# Fitting a minibinder to vacuolar ATP synthase subunit F

A protein surface that mixes greasy side chains, exposed backbone and charged groups poses a matching problem. A binder has to cover the nonpolar patches closely without stranding polar groups away from water. Here the surface belonged to microsporidian vacuolar ATP synthase subunit F, and the binder was a helical protein of 94 residues. All structures and outcomes were computed, so every statement about binding is a prediction from a modeled interface.

Target sequence: MDKRELVGIIAEEDMITGFEFTGLVRNVEKPNFIPVTPETPEEELEILFSEMVTREDIAIIFICDFAAEKIHNTIKKYNDVLPSILIIPSKQIKANKDI

Starting binder: SKFEGIADALESIEEKLAEKLEELKEKGDDKVEIIKKALKKVYDNYQKLENSYIELAKKAKDKETKEFLEAGIKVMQSPAAENFNKFIKKIIDN

Folding the sequences together gives this model.
Amino acid sequence: MDKRELVGIIAEEDMITGFEFTGLVRNVEKPNFIPVTPETPEEELEILFSEMVTREDIAIIFICDFAAEKIHNTIKKYNDVLPSILIIPSKQIKANKDI
Amino acid sequence: SKFEGIADALESIEEKLAEKLEELKEKGDDKVEIIKKALKKVYDNYQKLENSYIELAKKAKDKETKEFLEAGIKVMQSPAAENFNKFIKKIIDN
């Protein structure tokens, strides 16, 4: 039985950085933190999501709302109990706001 | 600045995670325990990370490294981060 010890994140880079300060851990061997932007194409998001939900070492996936919206149908069809999918808000003005 | 956006996300995660765990209880206690184990690692790592940053900031020689570490400490000690970790603690204790 694979251990589901990791949290996966599909979100903007600055959000990922913030999550790291709450104790969420990057996996060295296989990336569990995947930066995306509002410009990331739907096809790429489908691949990233599909690869992450098939992992046996992830318990939860946080996916930002703009990415989830683009692949809404894929998420809706996802019916496994684990990893669980949580849709999180993104920064609304990333392009206009300095860090 | 950046952390202000993450505070809203953390609050949303707290609400949605509580709902998800209630749903998972209906599908089996073993599913809930798997999530709790992952969250326990998050909680433990937060404690280690904060301690490590504090110790490294005391030793840092170059300004860029020290400023990075001190900024991280401020984020980890913010109300949003502390509330999130308290929420995690409540989950793993029950």

Each step changed the binder and compared the variant with the parent sequence, the best design up to that point.

## Step 1: E4I+F84L

Grafting E4I+F84L onto the starting binder greatly loosened its predicted grip. E4, in the binder's opening loop, had formed a salt bridge with target K97, and F84 in helix 4 had rested on target T22. Neither replacement held a steady contact, and binder K16 lost its hydrogen bond to the backbone of target I87. Isoleucine cannot pair with a charge and leucine is smaller than phenylalanine, so either change could have contributed.

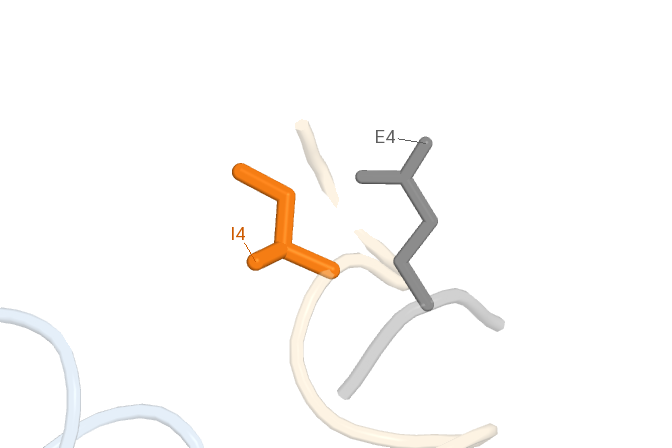
E4I, with the old binder laid onto the new pose and no target residue near enough to draw; close-ups show old side chains in gray, new ones in orange and target residues in blue. In every panel, a dashed line is a polar contact in that particular model; the text follows the consensus of the predictions, so the two can differ.

## Step 2: L24P+A38G

Predicted binding by L24P+A38G trailed the parent sequence badly, though the variant's pose was uncertain. Binder L24 in helix 1 had only grazed target V81 and S84, while A38 in helix 2 had lain against target E5. Proline interrupts a helix's hydrogen bonds and glycine makes it more flexible, so the damage may have been to the scaffold.

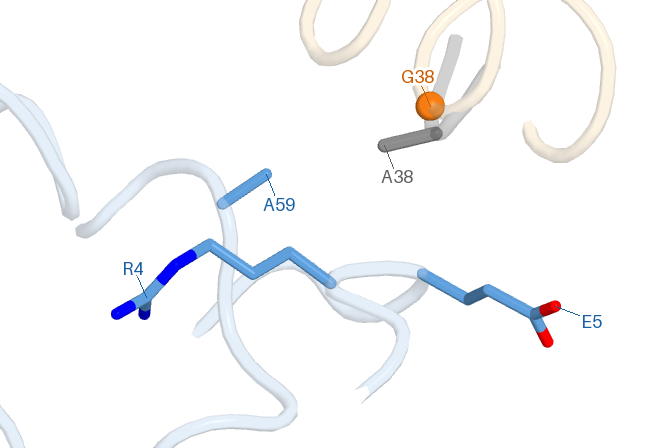
A38G near target R4, E5 and A59, with the variant laid onto the earlier design's pose.

## Step 3: L24H

L24H was a strongly affinity-reducing change in the model. Histidine brushed only target S84, and nearby contacts disappeared: binder K20 left target S84 and L86, and binder K27 left target V81. Despite its light contact, the nonpolar, helix-favoring leucine probably helped seat this stretch of helix 1.

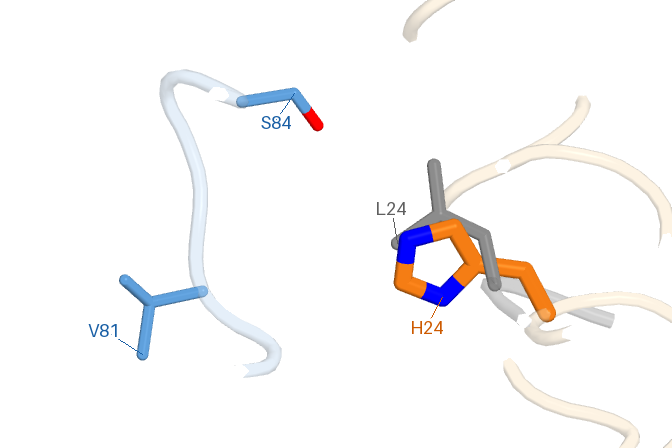
L24H beside target V81 and S84.

## Step 4: I6L+N45D

With I6L+N45D in place, the binder was predicted to bind about as before. Leucine in helix 1 kept target G18 and F19 but let go of M15, while binder A9 reached target F19. Aspartate in helix 2 stayed against target G23 and V25 but lost asparagine's hydrogen bond to the G23 backbone, plausibly because a carboxylate cannot donate one. The salt bridge from binder K41 to target E5 also vanished.

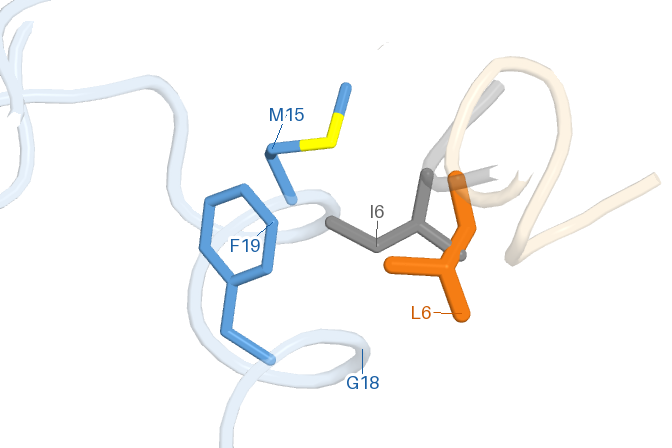
I6L beside target M15, G18 and F19.

## Step 5: I13M

The prediction for I13M was neutral. Flexible methionine filled the same hydrophobic patch as isoleucine in helix 1, formed by target F19, F62 and I88. Binder A9, L17 and L39 picked up contacts with target F19, F62 and I60, respectively, without a clear benefit. The starting binder remained the parent sequence.

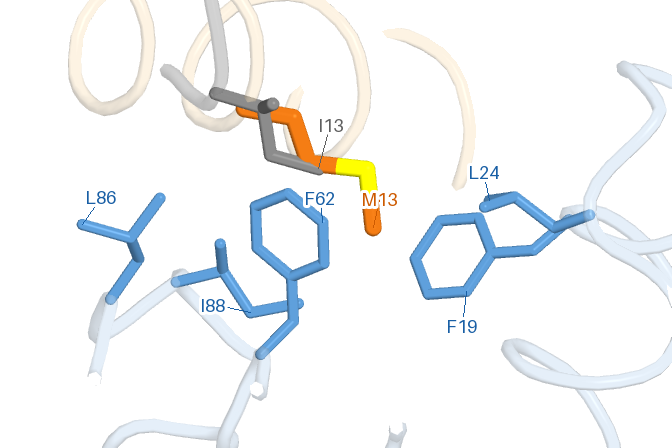
I13M among target F19, L24, F62, L86 and I88.

## Step 6: I6L

Grafting I6L alone onto the parent sequence improved its predicted grip, and the change was carried forward. Leucine again gave up target M15 and kept G18 and F19, while binder A9 gained target F19 and binder L39 gained target I60. Leucine branches farther from the backbone than isoleucine, which may have let the helices settle better. By comparison, N45D seemed to have canceled this benefit in step 4.

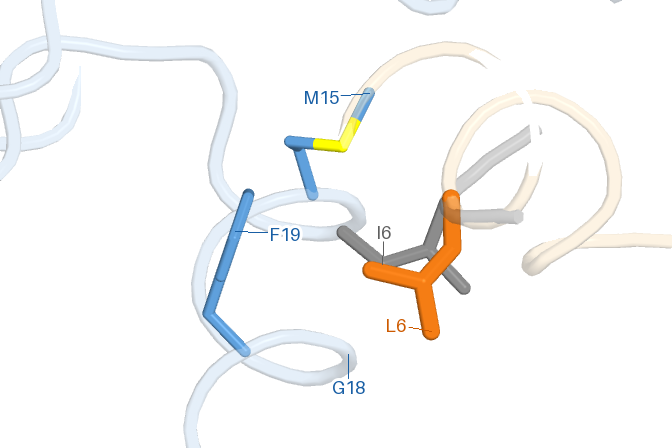
I6L beside target M15, G18 and F19.

## Step 7: N45Y+F84A

Predicted binding by N45Y+F84A fell far behind the parent sequence, and the model could not place the variant reliably. Binder N45 had hydrogen-bonded to the backbone of target G23, and binder F84 had covered target T22. Tyrosine may have been too bulky for the first role and alanine too small for the second.

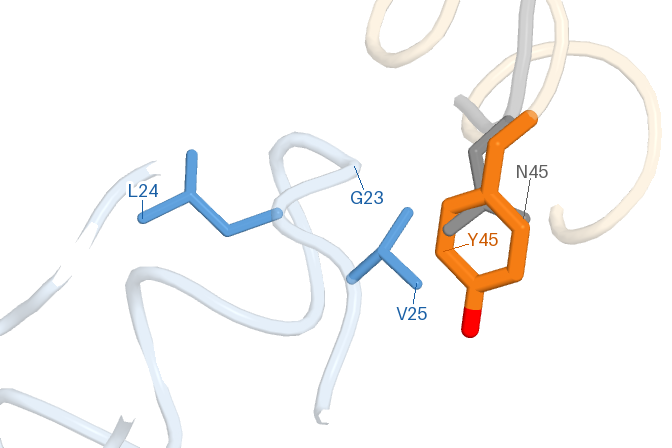
N45Y near target G23, L24 and V25, with the variant laid onto the earlier design's pose.

## Step 8: E4D+L49K

E4D+L49K was predicted to enhance affinity, and both changes joined I6L in the parent sequence. Binder E4 had by then lost its steady contact, and the shorter aspartate merely grazed target Q92. Lysine in helix 2 lay against target F21 as leucine had, and binder I13 gained target L86. Lysine's hydrocarbon stem can cover a ring while its charged tip stays in water, here perhaps near target E20. Neither change was tested alone, so the credit could not be assigned.

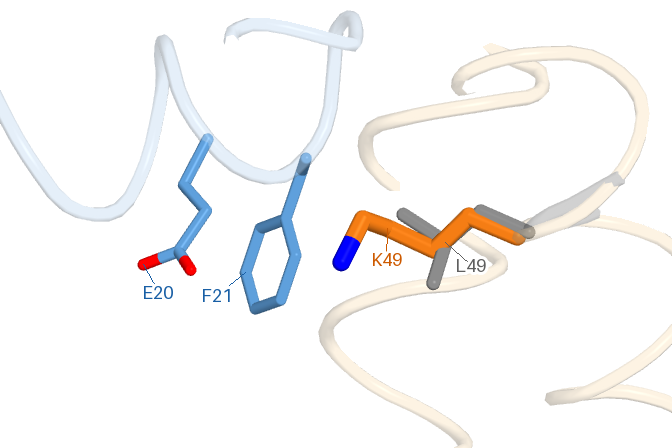
L49K beside target E20 and F21.

## Step 9: K41R

Carrying K41R, the binder was expected to bind much as before. Arginine in helix 2 preserved the salt bridge to target E5 but lost lysine's contact with target V25. Either positive side chain apparently served, and lysine stayed.

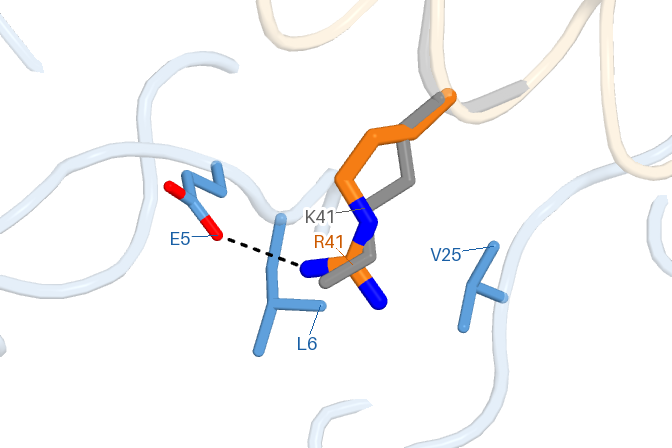
K41R beside target E5, L6 and V25.

## Step 10: A38V+V42I

A38V+V42I came out neutral in the model and was not kept. Both larger helix 2 residues retained their target partners, E5 for V38 and G23 and L24 for I42. Binder L6 reached target M15, and binder K49 hydrogen-bonded to the backbone of target E20. However, binder A9, I13 and I34 lost target F19, L86 and R4, respectively. The extra bulk seemed only to redistribute the packing.

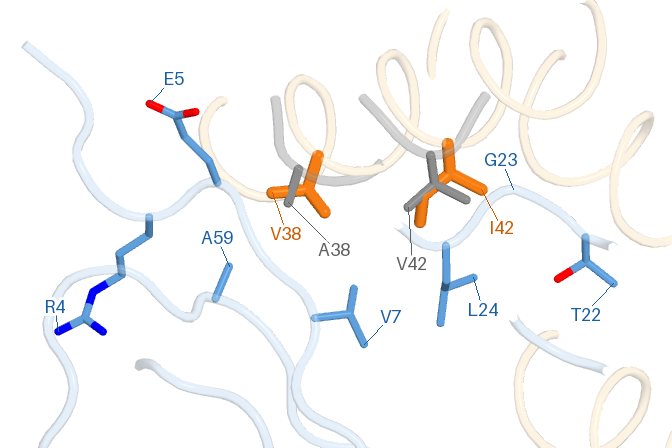
A38V+V42I near target R4, E5, V7, T22, G23, L24 and A59.

## Step 11: Y46L+F84W

Grafting on Y46L+F84W left the predicted grip essentially unchanged, so the parent sequence stood. Leucine in helix 2 and tryptophan in helix 4 both still touched target T22. Tryptophan, whose ring carries an NH donor, added a hydrogen bond to that residue's backbone. Against this, binder I13 lost target F19 and binder N45 no longer packed against target G23.

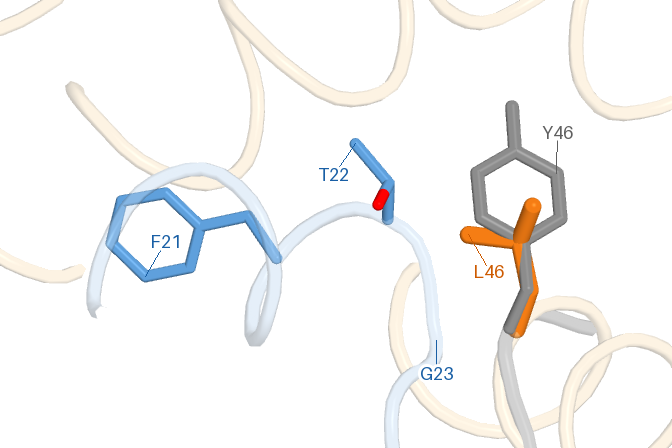
Y46L beside target F21, T22 and G23.

## Step 12: K2Y+L6R

Computed binding by K2Y+L6R lagged far behind the parent sequence. Binder K2 had leaned on target D14, which tyrosine scarcely touched. Arginine abandoned leucine's place on target G18 and F19 and skimmed S90, K91 and I93, while binder F3 shifted from target T17 and F21 to T22. A charge in a nonpolar seat was a plausible cause, although K2Y also removed a charge complementary to target D14.

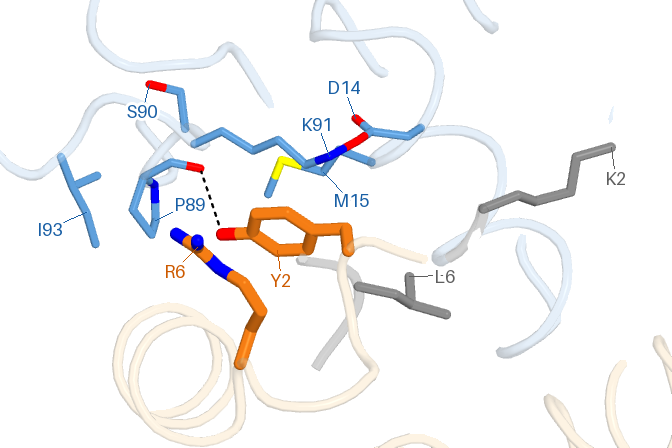
K2Y+L6R near target D14, M15, P89, S90, K91 and I93, with the old binder laid onto the new pose.

## Step 13: I35A+K41F

I35A+K41F sharply reduced predicted affinity. Binder I35 in helix 2 had nestled against target A59, I60 and L82, whereas alanine hardly reached I60. Phenylalanine touched target L6 and V25 but could not replace lysine's salt bridge to E5. Both the lost filling and the lost charge pair probably mattered.

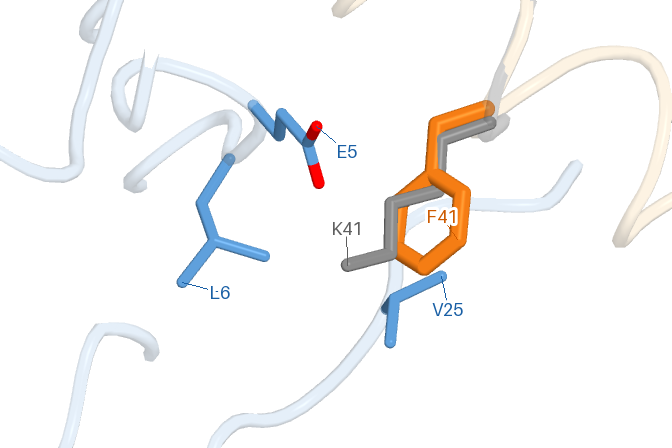
K41F beside target E5, L6 and V25.

## Step 14: D4N+M76E

With D4N+M76E, the binder was predicted to bind more loosely. Asparagine traded a glancing contact with target Q92 for packing on A95. In helix 3, glutamate largely withdrew from target F21, which methionine had covered, and binder K49 lost that ring too. A carboxylate is a poor partner for an aromatic face, making M76E a plausible but unproven cause.

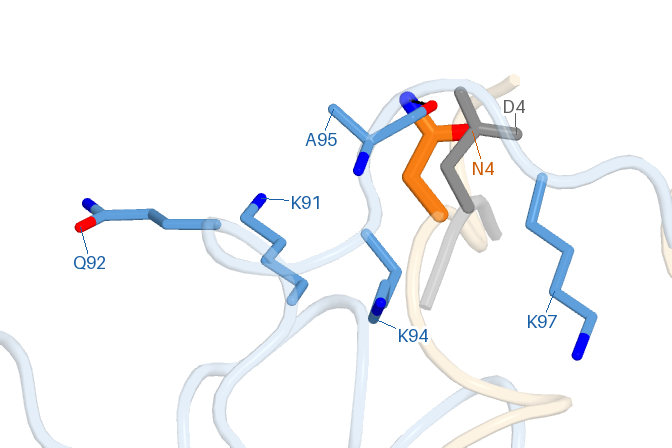
D4N near target K91, Q92, K94, A95 and K97.

## Step 15: K2W+D8N

K2W+D8N was a predicted setback. Tryptophan kept target D14 and added G18, but neighboring binder F3 lost target T17, G18 and F21. Asparagine in helix 1 still grazed target P89, though no longer Q92. The large new ring may have displaced a phenylalanine that was already well seated.

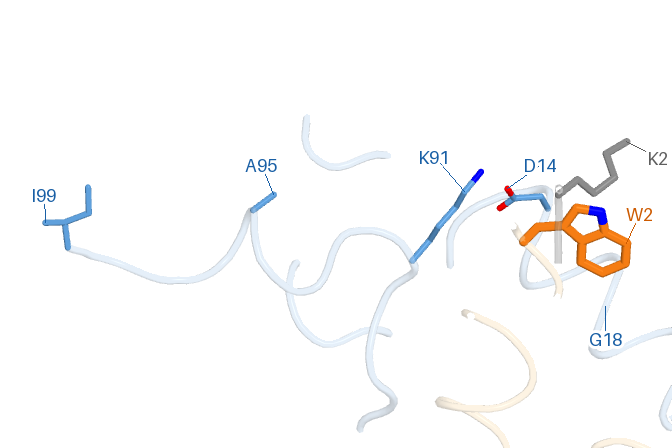
K2W near target D14, G18, K91, A95 and I99.

## Step 16: F3M+A81K

Grafting on F3M+A81K greatly weakened the predicted grip. Methionine held none of phenylalanine's contacts with target T17, G18 and F21. Lysine in helix 4, replacing an alanine that just brushed target T22, lay against F21 and T22 and hydrogen-bonded to the G18 backbone. Yet binder A9, I13 and L39 lost target F19, L86 and I60, respectively, suggesting that the local gain came with a poorer overall fit.

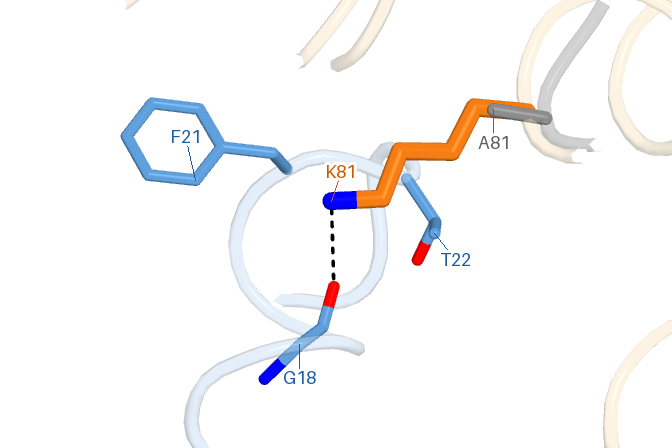
A81K beside target G18, F21 and T22.

## Step 17: L17K

Predicted binding by L17K fell well short of the parent sequence, with no trustworthy pose for the variant. Binder L17 in helix 1 had packed against L86 on a target strand. Burying a charge there would be costly, which may explain why lysine failed here although it was accommodated at binder position 49.

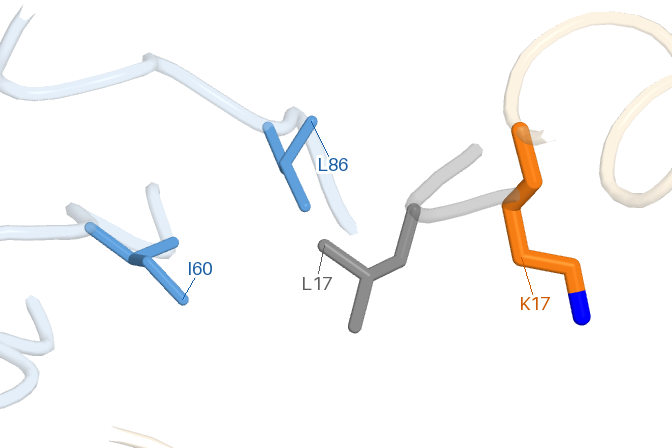
L17K near target I60 and L86, with the variant laid onto the earlier design's pose.

## Step 18: I13W+F68Q

I13W+F68Q was strongly affinity-reducing in the model. Tryptophan kept target F19 and F62 but lost L86 and I88, and glutamine in helix 3 gave up phenylalanine's contact with target F21. The patch that had accepted methionine may not have suited a broad, rigid ring, but F68Q could also have been responsible.

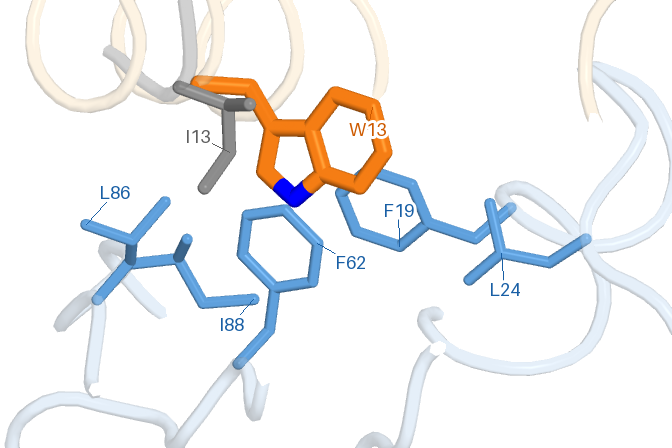
I13W among target F19, L24, F62, L86 and I88.

## Step 19: Y46L

With Y46L alone, the binder was predicted to bind more loosely. Leucine still touched target T22, but binder I13 lost target L86 and binder K49 lost target F21. Tyrosine's ring may have braced the surrounding interface. Since Y46L+F84W had been neutral on the same parent sequence, the larger tryptophan probably compensated in step 11.

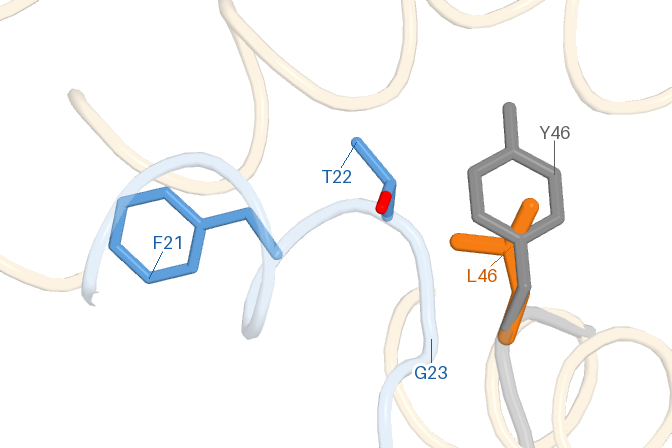
Y46L beside target F21, T22 and G23.

## The resulting design

The best design carried E4D+I6L+L49K. It was predicted to bind better than the starting binder, with a confidently modeled interface.

Final binder: SKFDGLADALESIEEKLAEKLEELKEKGDDKVEIIKKALKKVYDNYQKKENSYIELAKKAKDKETKEFLEAGIKVMQSPAAENFNKFIKKIIDN

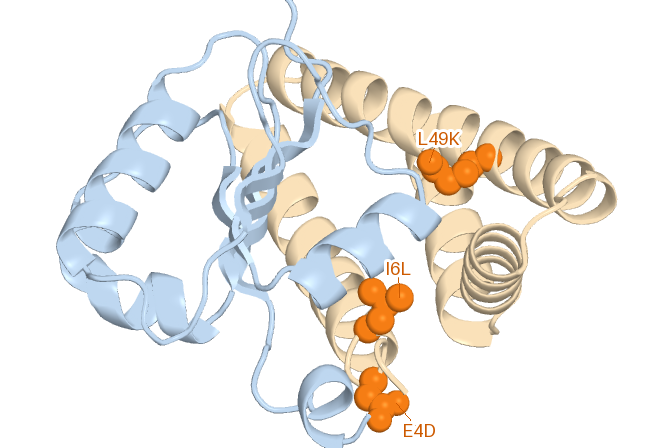
The final complex, with the target in pale blue, the binder in pale orange and the side chains that differ from the start as orange spheres.

## What this target wants from a binder

The predictions favored a close nonpolar fit over target F19, F62, L86 and I88. On binder helix 1, that meant leucine at 6 and 17, leucine or isoleucine supporting them in the chain's nonpolar stripe at 10 and 13 respectively, with methionine also accepted at 13, and leucine at the peripheral position 24. On helix 2, I35 covered target A59, I60 and L82.

Around target F21 and T22, the favored design kept aromatic side chains at binder 3, 46, 68 and 84, with methionine at 76, though only position 46 was tested alone. Its polar contacts came from a positive residue at binder 41 facing target E5, and from binder N45 and K16 bonding to the target backbone at G23 and I87. Binder D4 and K49 were favored as a pair.

The predictions argued against charges in nonpolar seats, helix-breaking residues, and shrinking well-packed side chains without compensation. Added bulk or a new hydrogen bond was no guarantee of a predicted gain, particularly when existing contacts were lost along the way.